# Pairing with a hydrophobic strand of RaiA

An exposed β-strand poses a double chemical problem. Its backbone needs hydrogen-bond partners in the correct register, while its side chains point alternately to opposite faces, each needing suitable cover. At this site on the ribosome-associated translation inhibitor RaiA, from Candidatus Chromulinivorax destructor, those side chains are mostly hydrophobic, and charged groups on a helix lie close by.

Target sequence: MIIALISYVLFNKGYFMHIKITYRAMDHSATIEKYVRAEVATFEQLFKREEGKPSVEVILQGHTKENHFTVEFVVKSGAYSASARVEGKDVFATIHDATHNITQQIIKQKGKMLDKEHHRPKMQ

Starting minibinder, 83 residues: MSREEMFEMVMDIVVELLREAGDNPVSLRVEHGGESMEVEREEGESFEDLVRRARRKARRLFRRVSDENLDQPAEITALIAEN

In silico complex, binder last:
């Protein structure tokens, strides 16, 4: 029985993103995998200026007896860190809610970094 | 560094992480530039032989990717089964 998926997404210049999806009390699903990857791809734009190796860990836990899911995202990079844990009855909506929360956290952190930097490169 | 060299380095990293964690994949999948390959572990096949087959197929896949798609991300995926 498949219990985890580990993936590395390799970009130019040797930087890559680590993705781990763990399935607890539920089966692996190619449809869920594709959805998670699509949602994680929205993070790519947030990290494209980093030299670090961003990491996304997703824990999907089924509660078959209670007909609901727990989705946890832990996202780390050299500059940013965010985590979210969301519960819901629709695994896709729950994943989306979690990634939306992560995205808002990272955007907020990026705004704070820009506010602290007084010196900006001049454009020609 | 060439893309092939980068790909081999990432494959080395993935293999090492799986070996250190005690994880033995039941499949390895590579996707790049619209091309895809997968090797499934055969009964009794060693981890090292699975990796060797995956590297060989991935190199062939890399050569098939068109020049316009070479800048797209490549993905290396391992599925892990219960012991």
């Amino acid at each position: 029985m498949i219990i985890a998926l580990i993936s590395y997404v390799l970009f130019n210049k040797g930087y890559f993103m680590h993705i781990k999806i763990t399935y607890r009390a539920m089966d692996h699903s190619a449809t869920i995998e594709k959805y998670v990857r699509a949602e994680v791809a929205t993070f790519e734009q947030l990290f494209k200026r980093e030299e670090g190796k961003p990491s996304v860990e997703v824990i999907l836990q089924g509660h078959t007896k209670e007909n609901h899911f727990t989705v946890e995202f832990v996202v780390k990079s050299g500059a940013y860190s965010a985590s979210a844990r969301v519960e819901g009855k629709d695994v896709f909506a729950t994943i989306h809610d979690a990634t939306h929360n992560i995205t808002q956290q990272i955007i907020k952190q990026k705004g704070k970094m820009l506010d602290k930097e007084h010196h900006r490169p001049k454009m020609q | 560094m060439s893309r092939e060299e980068m790909f081999e380095m990432v494959m080395d990293i993935v293999v090492e992480l799986l070996r250190e964690a005690g994880d033995n994949p039941v499949s390895l999948r590579v996707e790049h530039g619209g091309e895809s390959m997968e090797v499934e572990r055969e009964e009794g096949e060693s981890f090292e032989d699975l990796v060797r087959r995956a590297r060989r197929k991935a190199r062939r896949l890399f050569r098939r990717v068109s020049d316009e798609n070479l800048d797209q991300p490549a993905e290396i995926t391992a599925l892990i089964a219960e012991n």

In the starting model, the binder's third strand paired with the target's I3 to L10 stretch. Its first helix covered target Y8, L10 and F16, while binder R29, E75 and T77 reached toward the target's helical E33 and R37. Each step mutated the incumbent, the best design so far, and was compared with it. All structures and changes in binding described here were predicted, not measured.

## 1. L70N+P73W

With L70N+P73W, the binder was predicted to bind far more weakly, and no reliable pose emerged. Both positions lay in the loop before the pairing strand, where L70 grazed target N12 and P73 rested against target F11. Replacing a rigid proline with a bulky indole may have disturbed the entry to the strand, although the polar N70 could also have contributed.

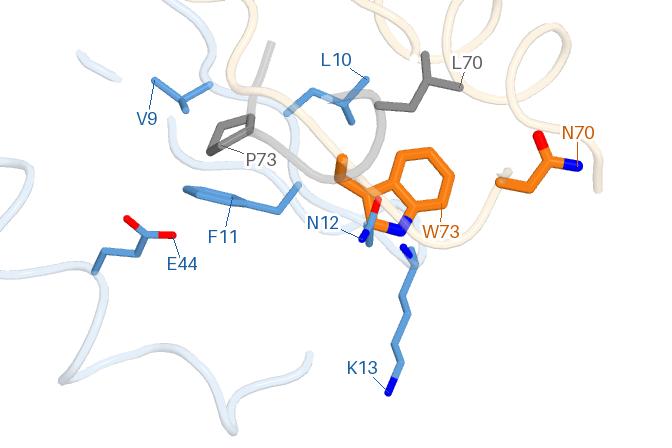
L70N+P73W is laid onto the earlier pose near target F11 and N12, with old side chains gray, new ones orange and target residues blue. Each close-up shows one of several predicted models, with close polar atoms joined by dashes; only those that persist from model to model count as bonds in the text.

## 2. R3S+T77D

R3S+T77D scored far below the incumbent and left the complex uncertain. Binder R3, in the first helix, had only brushed target N12. T77, in the middle of the pairing strand, had packed against target L5 and S7 and hydrogen-bonded to S7 and R37. Aspartate might seem a good partner for arginine, but burying its charge beside a leucine could have been costly.

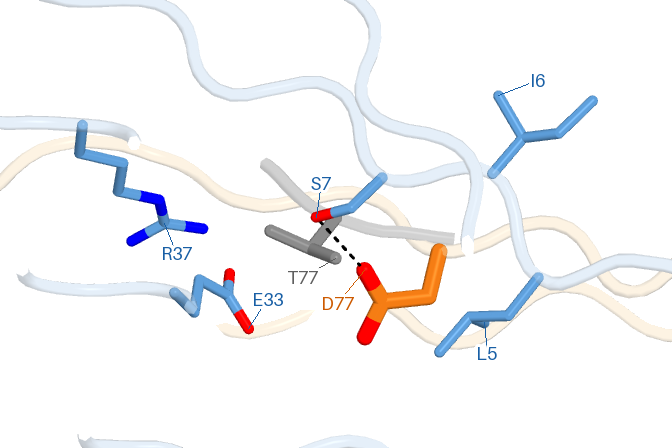
T77D is shown with target L5, S7, E33 and R37.

## 3. R29Y+T77Q

Predicted binding was much weaker for R29Y+T77Q, which could not be placed with confidence. R29, on the binder's first strand, had formed a salt bridge with target E33 while sitting near the like charge of R37. Tyrosine removed both charge interactions. Glutamine kept position 77 polar, but may have been too long for the short reach to target S7.

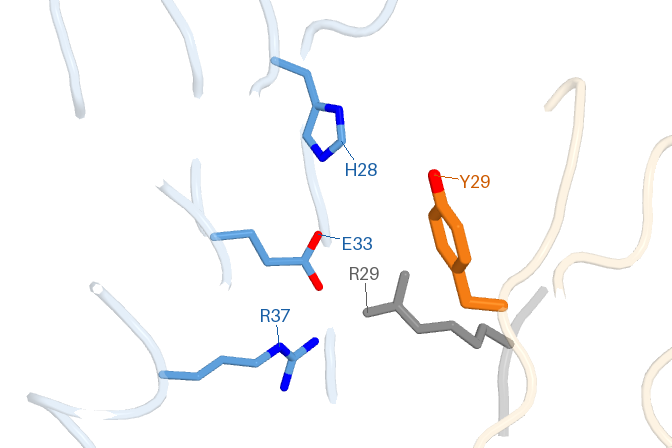
R29Y is overlaid on the earlier pose beside target H28, E33 and R37.

## 4. A81I+E82R

The A81I+E82R variant was predicted to bind much more weakly and had no dependable pose. At the end of the binder's pairing strand, A81 had lightly touched target M1, I2 and I3, and E82 had made a backbone hydrogen bond to target M1. Arginine has the same backbone groups, so added bulk or reversed charge seemed the likelier difficulty.

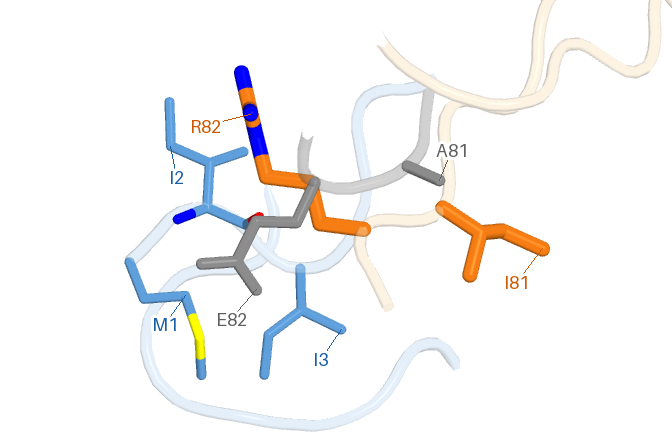
A81I+E82R appears beside target M1, I2 and I3.

## 5. F7M+R29V

F7M+R29V weakened predicted binding. Neither new side chain held a steady contact, so binder F7's marginal touch on target L10 and R29's salt bridge to E33 disappeared. The first helix rearranged its packing: binder M1, M9 and I13 gained contact with target N12, L10 and Y8, respectively, while binder V10 and V14 lost theirs. Binder I76 also lost its hydrogen bond to target S7. The gains apparently did not offset the losses.

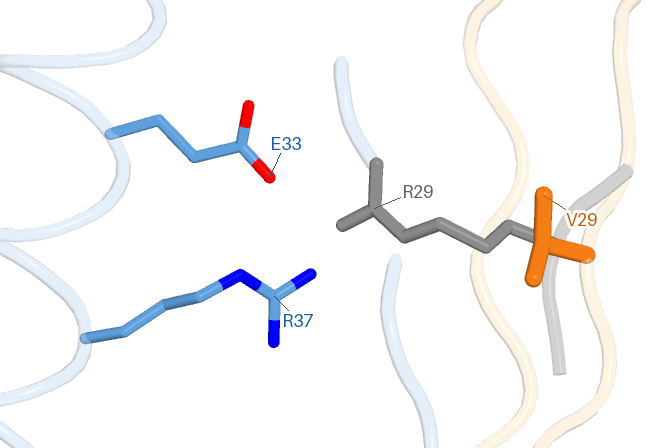
R29V is shown with target E33 and R37.

## 6. R3L+V10H

For R3L+V10H, predicted binding fell sharply and no convincing complex formed. Binder R3 had been peripheral, whereas V10, further along the same helix, had packed against target L10. A larger, polar imidazole plausibly suited that hydrophobic spot poorly, though the mutations were not tested separately.

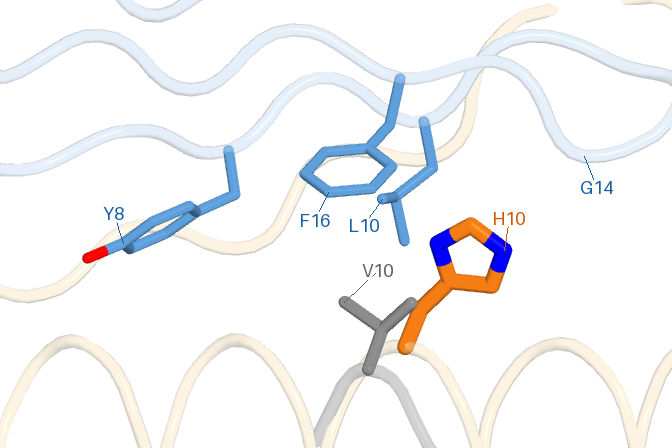
V10H is drawn among target Y8, L10, G14 and F16.

## 7. V26W+E82R

V26W+E82R scored far below the incumbent, with its placement unresolved. V26, on the binder's first strand, had made only glancing contact with target I2, and tryptophan may not have fitted there. E82R had now appeared in two unfavorable pairs, which cast suspicion on the charge reversal without isolating it.

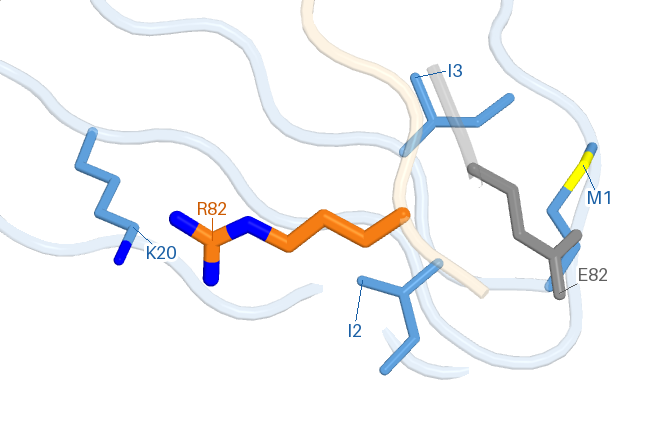
E82R is shown with target M1, I2, I3 and K20.

## 8. I13F+R29E

I13F+R29E was predicted to bind far more tightly and became the incumbent. In the binder's first helix, I13 had packed only on target F16, but F13 reached Y8, L10 and F16 together. A broad, nonpolar ring is well suited to such an aromatic and aliphatic patch. Binder E16 also gained a hydrogen bond to target Y8, while I80 lost its backbone bond to target I3.

Binder M1 and M9 gained contacts and V10 and V14 lost them, as in step 5, so that shift alone could not explain the improvement. E29 made no steady contact, giving up the salt bridge to target E33 but also the repulsion from R37. The ring offered the more visible explanation, although the credit belonged to the pair.

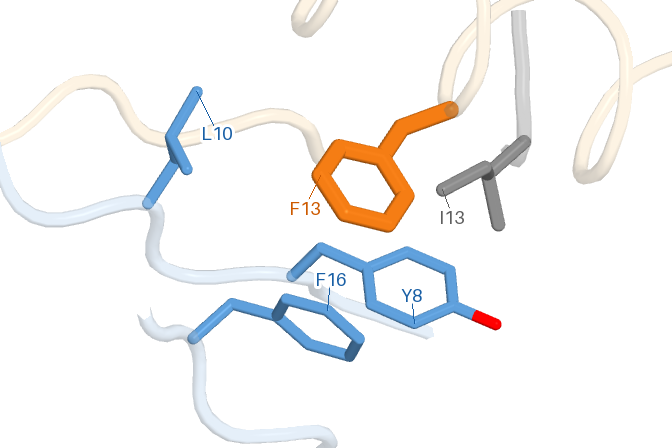
I13F is shown against target Y8, L10 and F16.

## 9. E75M+T77L

Predicted binding was far weaker with E75M+T77L, and the pose became unreliable. Binder E75 had packed on target V9, hydrogen-bonded to S7 and formed a salt bridge with R37, while T77 also bonded to S7. Methionine and leucine could replace neither polar interaction, and probably left the target's hydroxyl and guanidinium groups poorly partnered.

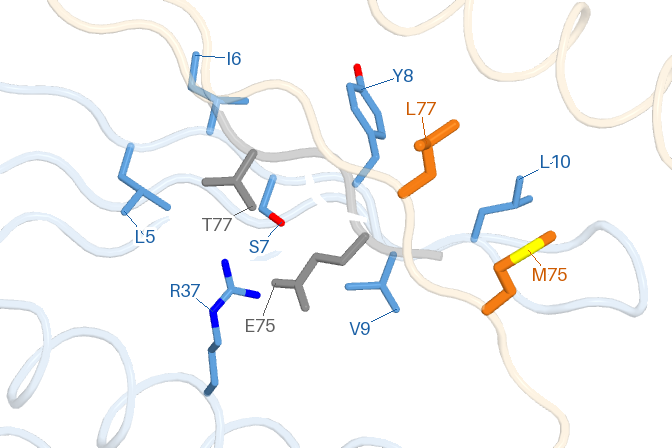
E75M+T77L is laid onto the earlier pose near target L5, S7, V9 and R37.

## 10. M6F+E82M

M6F+E82M scored below the incumbent in predicted binding. In the binder's first helix, F6 traded methionine's contact with target L10 for F11, N12 and F16. Near the chain's end, M82 packed on target I3, but the backbone bond that E82 had made to I2 was gone.

Binder V10 and V14 regained their packing, and F13 reached target H18. However, F13 and E16 lost their packing and hydrogen bond, respectively, with target Y8, and binder M9 left L10. The extra ring may have pushed the helix out of a better arrangement.

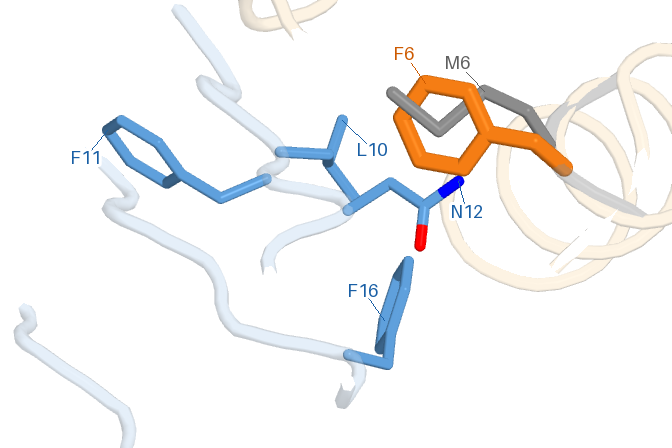
M6F is shown near target L10, F11, N12 and F16, with the old binder laid onto the new pose.

## 11. L17I+A81M

The binder carrying L17I+A81M was predicted to bind more weakly. Its helical I17 covered target I6 and Y8 as leucine had, and M81 remained at the fringe, near target M1 and I2. Binder E16 lost packing on target Y8, and T77 lost packing on S7. Isoleucine's branching near the backbone may have shifted the helix, but these small changes explained little.

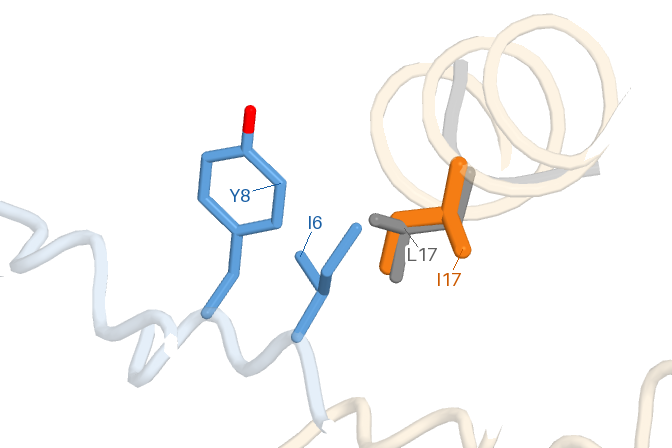
L17I appears beside target I6 and Y8.

## 12. F13I+L79H

F13I+L79H made predicted binding much weaker, with no trustworthy pose. The first mutation withdrew the binder's ring from target Y8, L10 and F16. The second put a polar imidazole on the pairing strand, where L79 had packed against target I3, L5 and H28. Since the starting design had tolerated I13, the reversion alone seemed unlikely to explain the lost pose.

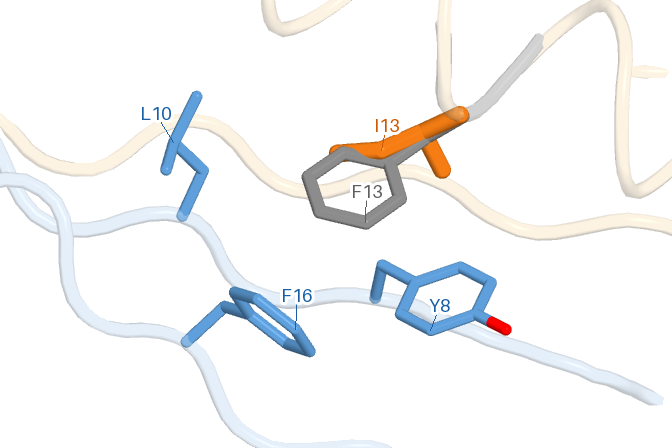
F13I is overlaid on the earlier pose with target Y8, L10 and F16.

## 13. F13Y+A74K

Predicted binding dropped steeply with F13Y+A74K. Yet binder Y13 still packed on target Y8, L10 and F16. K74, at the start of the pairing strand, kept the backbone bond to target L10, adding packing there and a hydrogen bond to N12. Binder M1, M6 and L79 lost packing on target N12, L10 and I3, respectively. The contacts did not account for so large a drop, though burying a hydroxyl or a charge near the hydrophobic patch may have contributed.

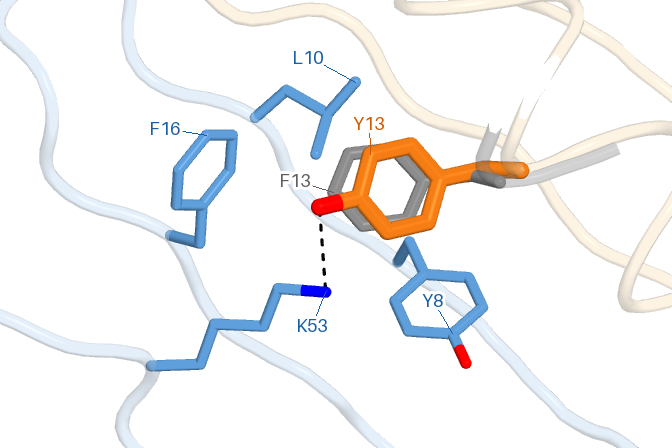
F13Y is drawn with target Y8, L10, F16 and K53.

## 14. A74W+I76Q

A74W+I76Q was predicted to bind far more weakly, and its position on the target was uncertain. Binder A74 and I76 had used their backbones to bond with target L10, S7 and Y8. Side chains still matter at such positions: tryptophan may have crowded the pairing, and glutamine favors a strand less than isoleucine does.

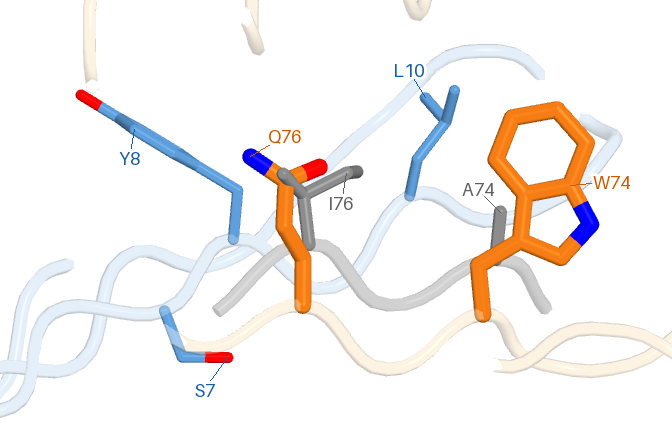
A74W+I76Q is laid onto the earlier pose beside target S7, Y8 and L10.

## 15. L70P+E75R

With L70P+E75R, the design scored far below the incumbent and lacked a credible pose. Binder L70 had no steady target contact, though proline could have distorted its loop. E75R replaced the salt-bridge partner of target R37 with a like charge. Together with step 9, this suggested that position 75 needed its carboxylate.

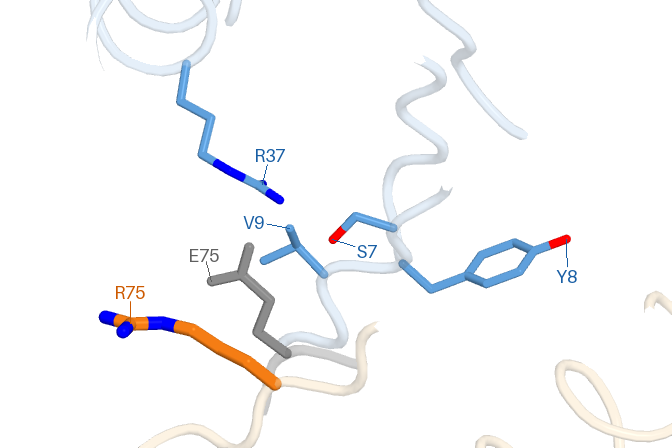
E75R is overlaid on the earlier pose near target S7, V9 and R37.

## 16. T77S+L79Y

T77S+L79Y strengthened predicted binding and became the incumbent. Binder S77 gave up threonine's packing on target L5 and S7, but kept the hydrogen bond to S7 and added one to R37. Y79 retained contact with target L5, exchanged I3 and H28 for I2 and E33, and hydrogen-bonded to E33. Tyrosine plausibly suited this boundary by offering a ring to the hydrophobic strand and a hydroxyl to the charged helix.

Binder I80 recovered its backbone bond to target I3 and packed on I6, while binder D71 gained packing on target N12. E82 lost its backbone bond to target I2. Neither mutation could be credited alone.

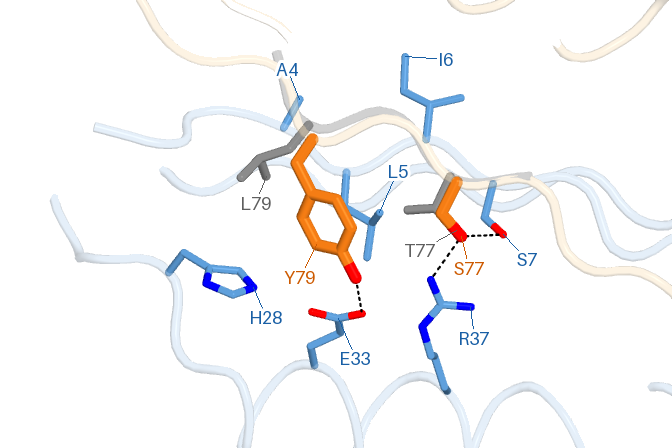
T77S+L79Y is shown with target L5, S7, H28, E33 and R37.

## 17. D71G+S77T

D71G+S77T was predicted to bind much more weakly, and no firm pose was found. Binder D71 had packed against target N12, and S77 had bonded to target S7 and R37. Threonine had served at position 77 in earlier incumbents, so it was not inherently unsuitable. Glycine may have loosened the loop, or threonine's methyl group may have fitted poorly alongside Y79.

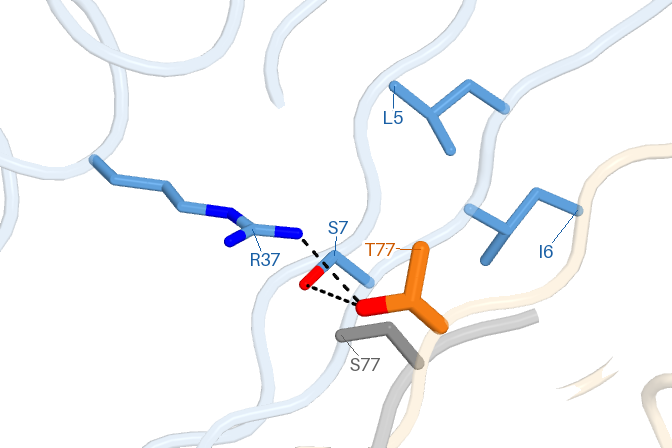
S77T appears with target L5, I6, S7 and R37.

## What the predictions favor at this site

The best design came from step 16 and carried I13F+R29E+T77S+L79Y. It had a confidently modelled interface and was predicted to bind far more tightly than the starting design.

Final sequence: MSREEMFEMVMDFVVELLREAGDNPVSLEVEHGGESMEVEREEGESFEDLVRRARRKARRLFRRVSDENLDQPAEISAYIAEN

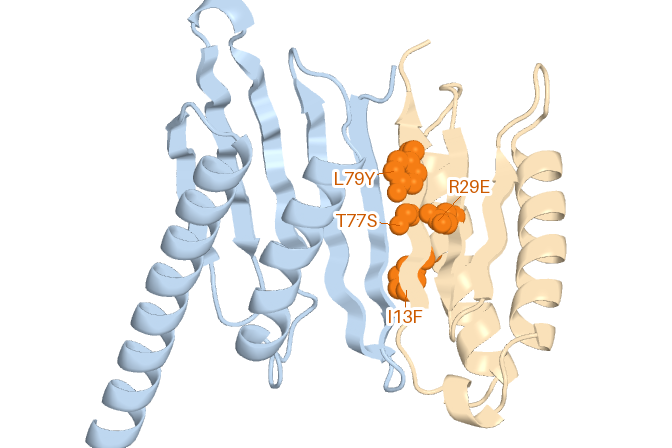
The whole final complex shows the target in pale blue, the binder in pale orange and side chains that differ from the start as orange spheres.

The predictions favored a strand that paired with the target's backbone through binder A74, I76, A78 and I80, extended by E82 bonding to target M1. On one face, they favored nonpolar cover for target I6, Y8, L10 and F16, with phenylalanine at binder position 13, flanked by M6, M9 and L17, and with binder E16 bonding to Y8. On the other, they favored a carboxylate at 75 for target R37, a small hydroxyl at 77 for S7 and R37, and tyrosine at 79 spanning L5 and E33. The salt bridge from binder position 29 was dispensable.

Because every mutation came with a partner, the cautions remain inferences. The predictions argued against large side chains at binder position 74, loss of the acid at 75 or the hydroxyl at 77, arginine at 82, polar groups in the helix's hydrophobic patch, and adding or removing proline, or adding glycine, in the loop leading into the pairing strand.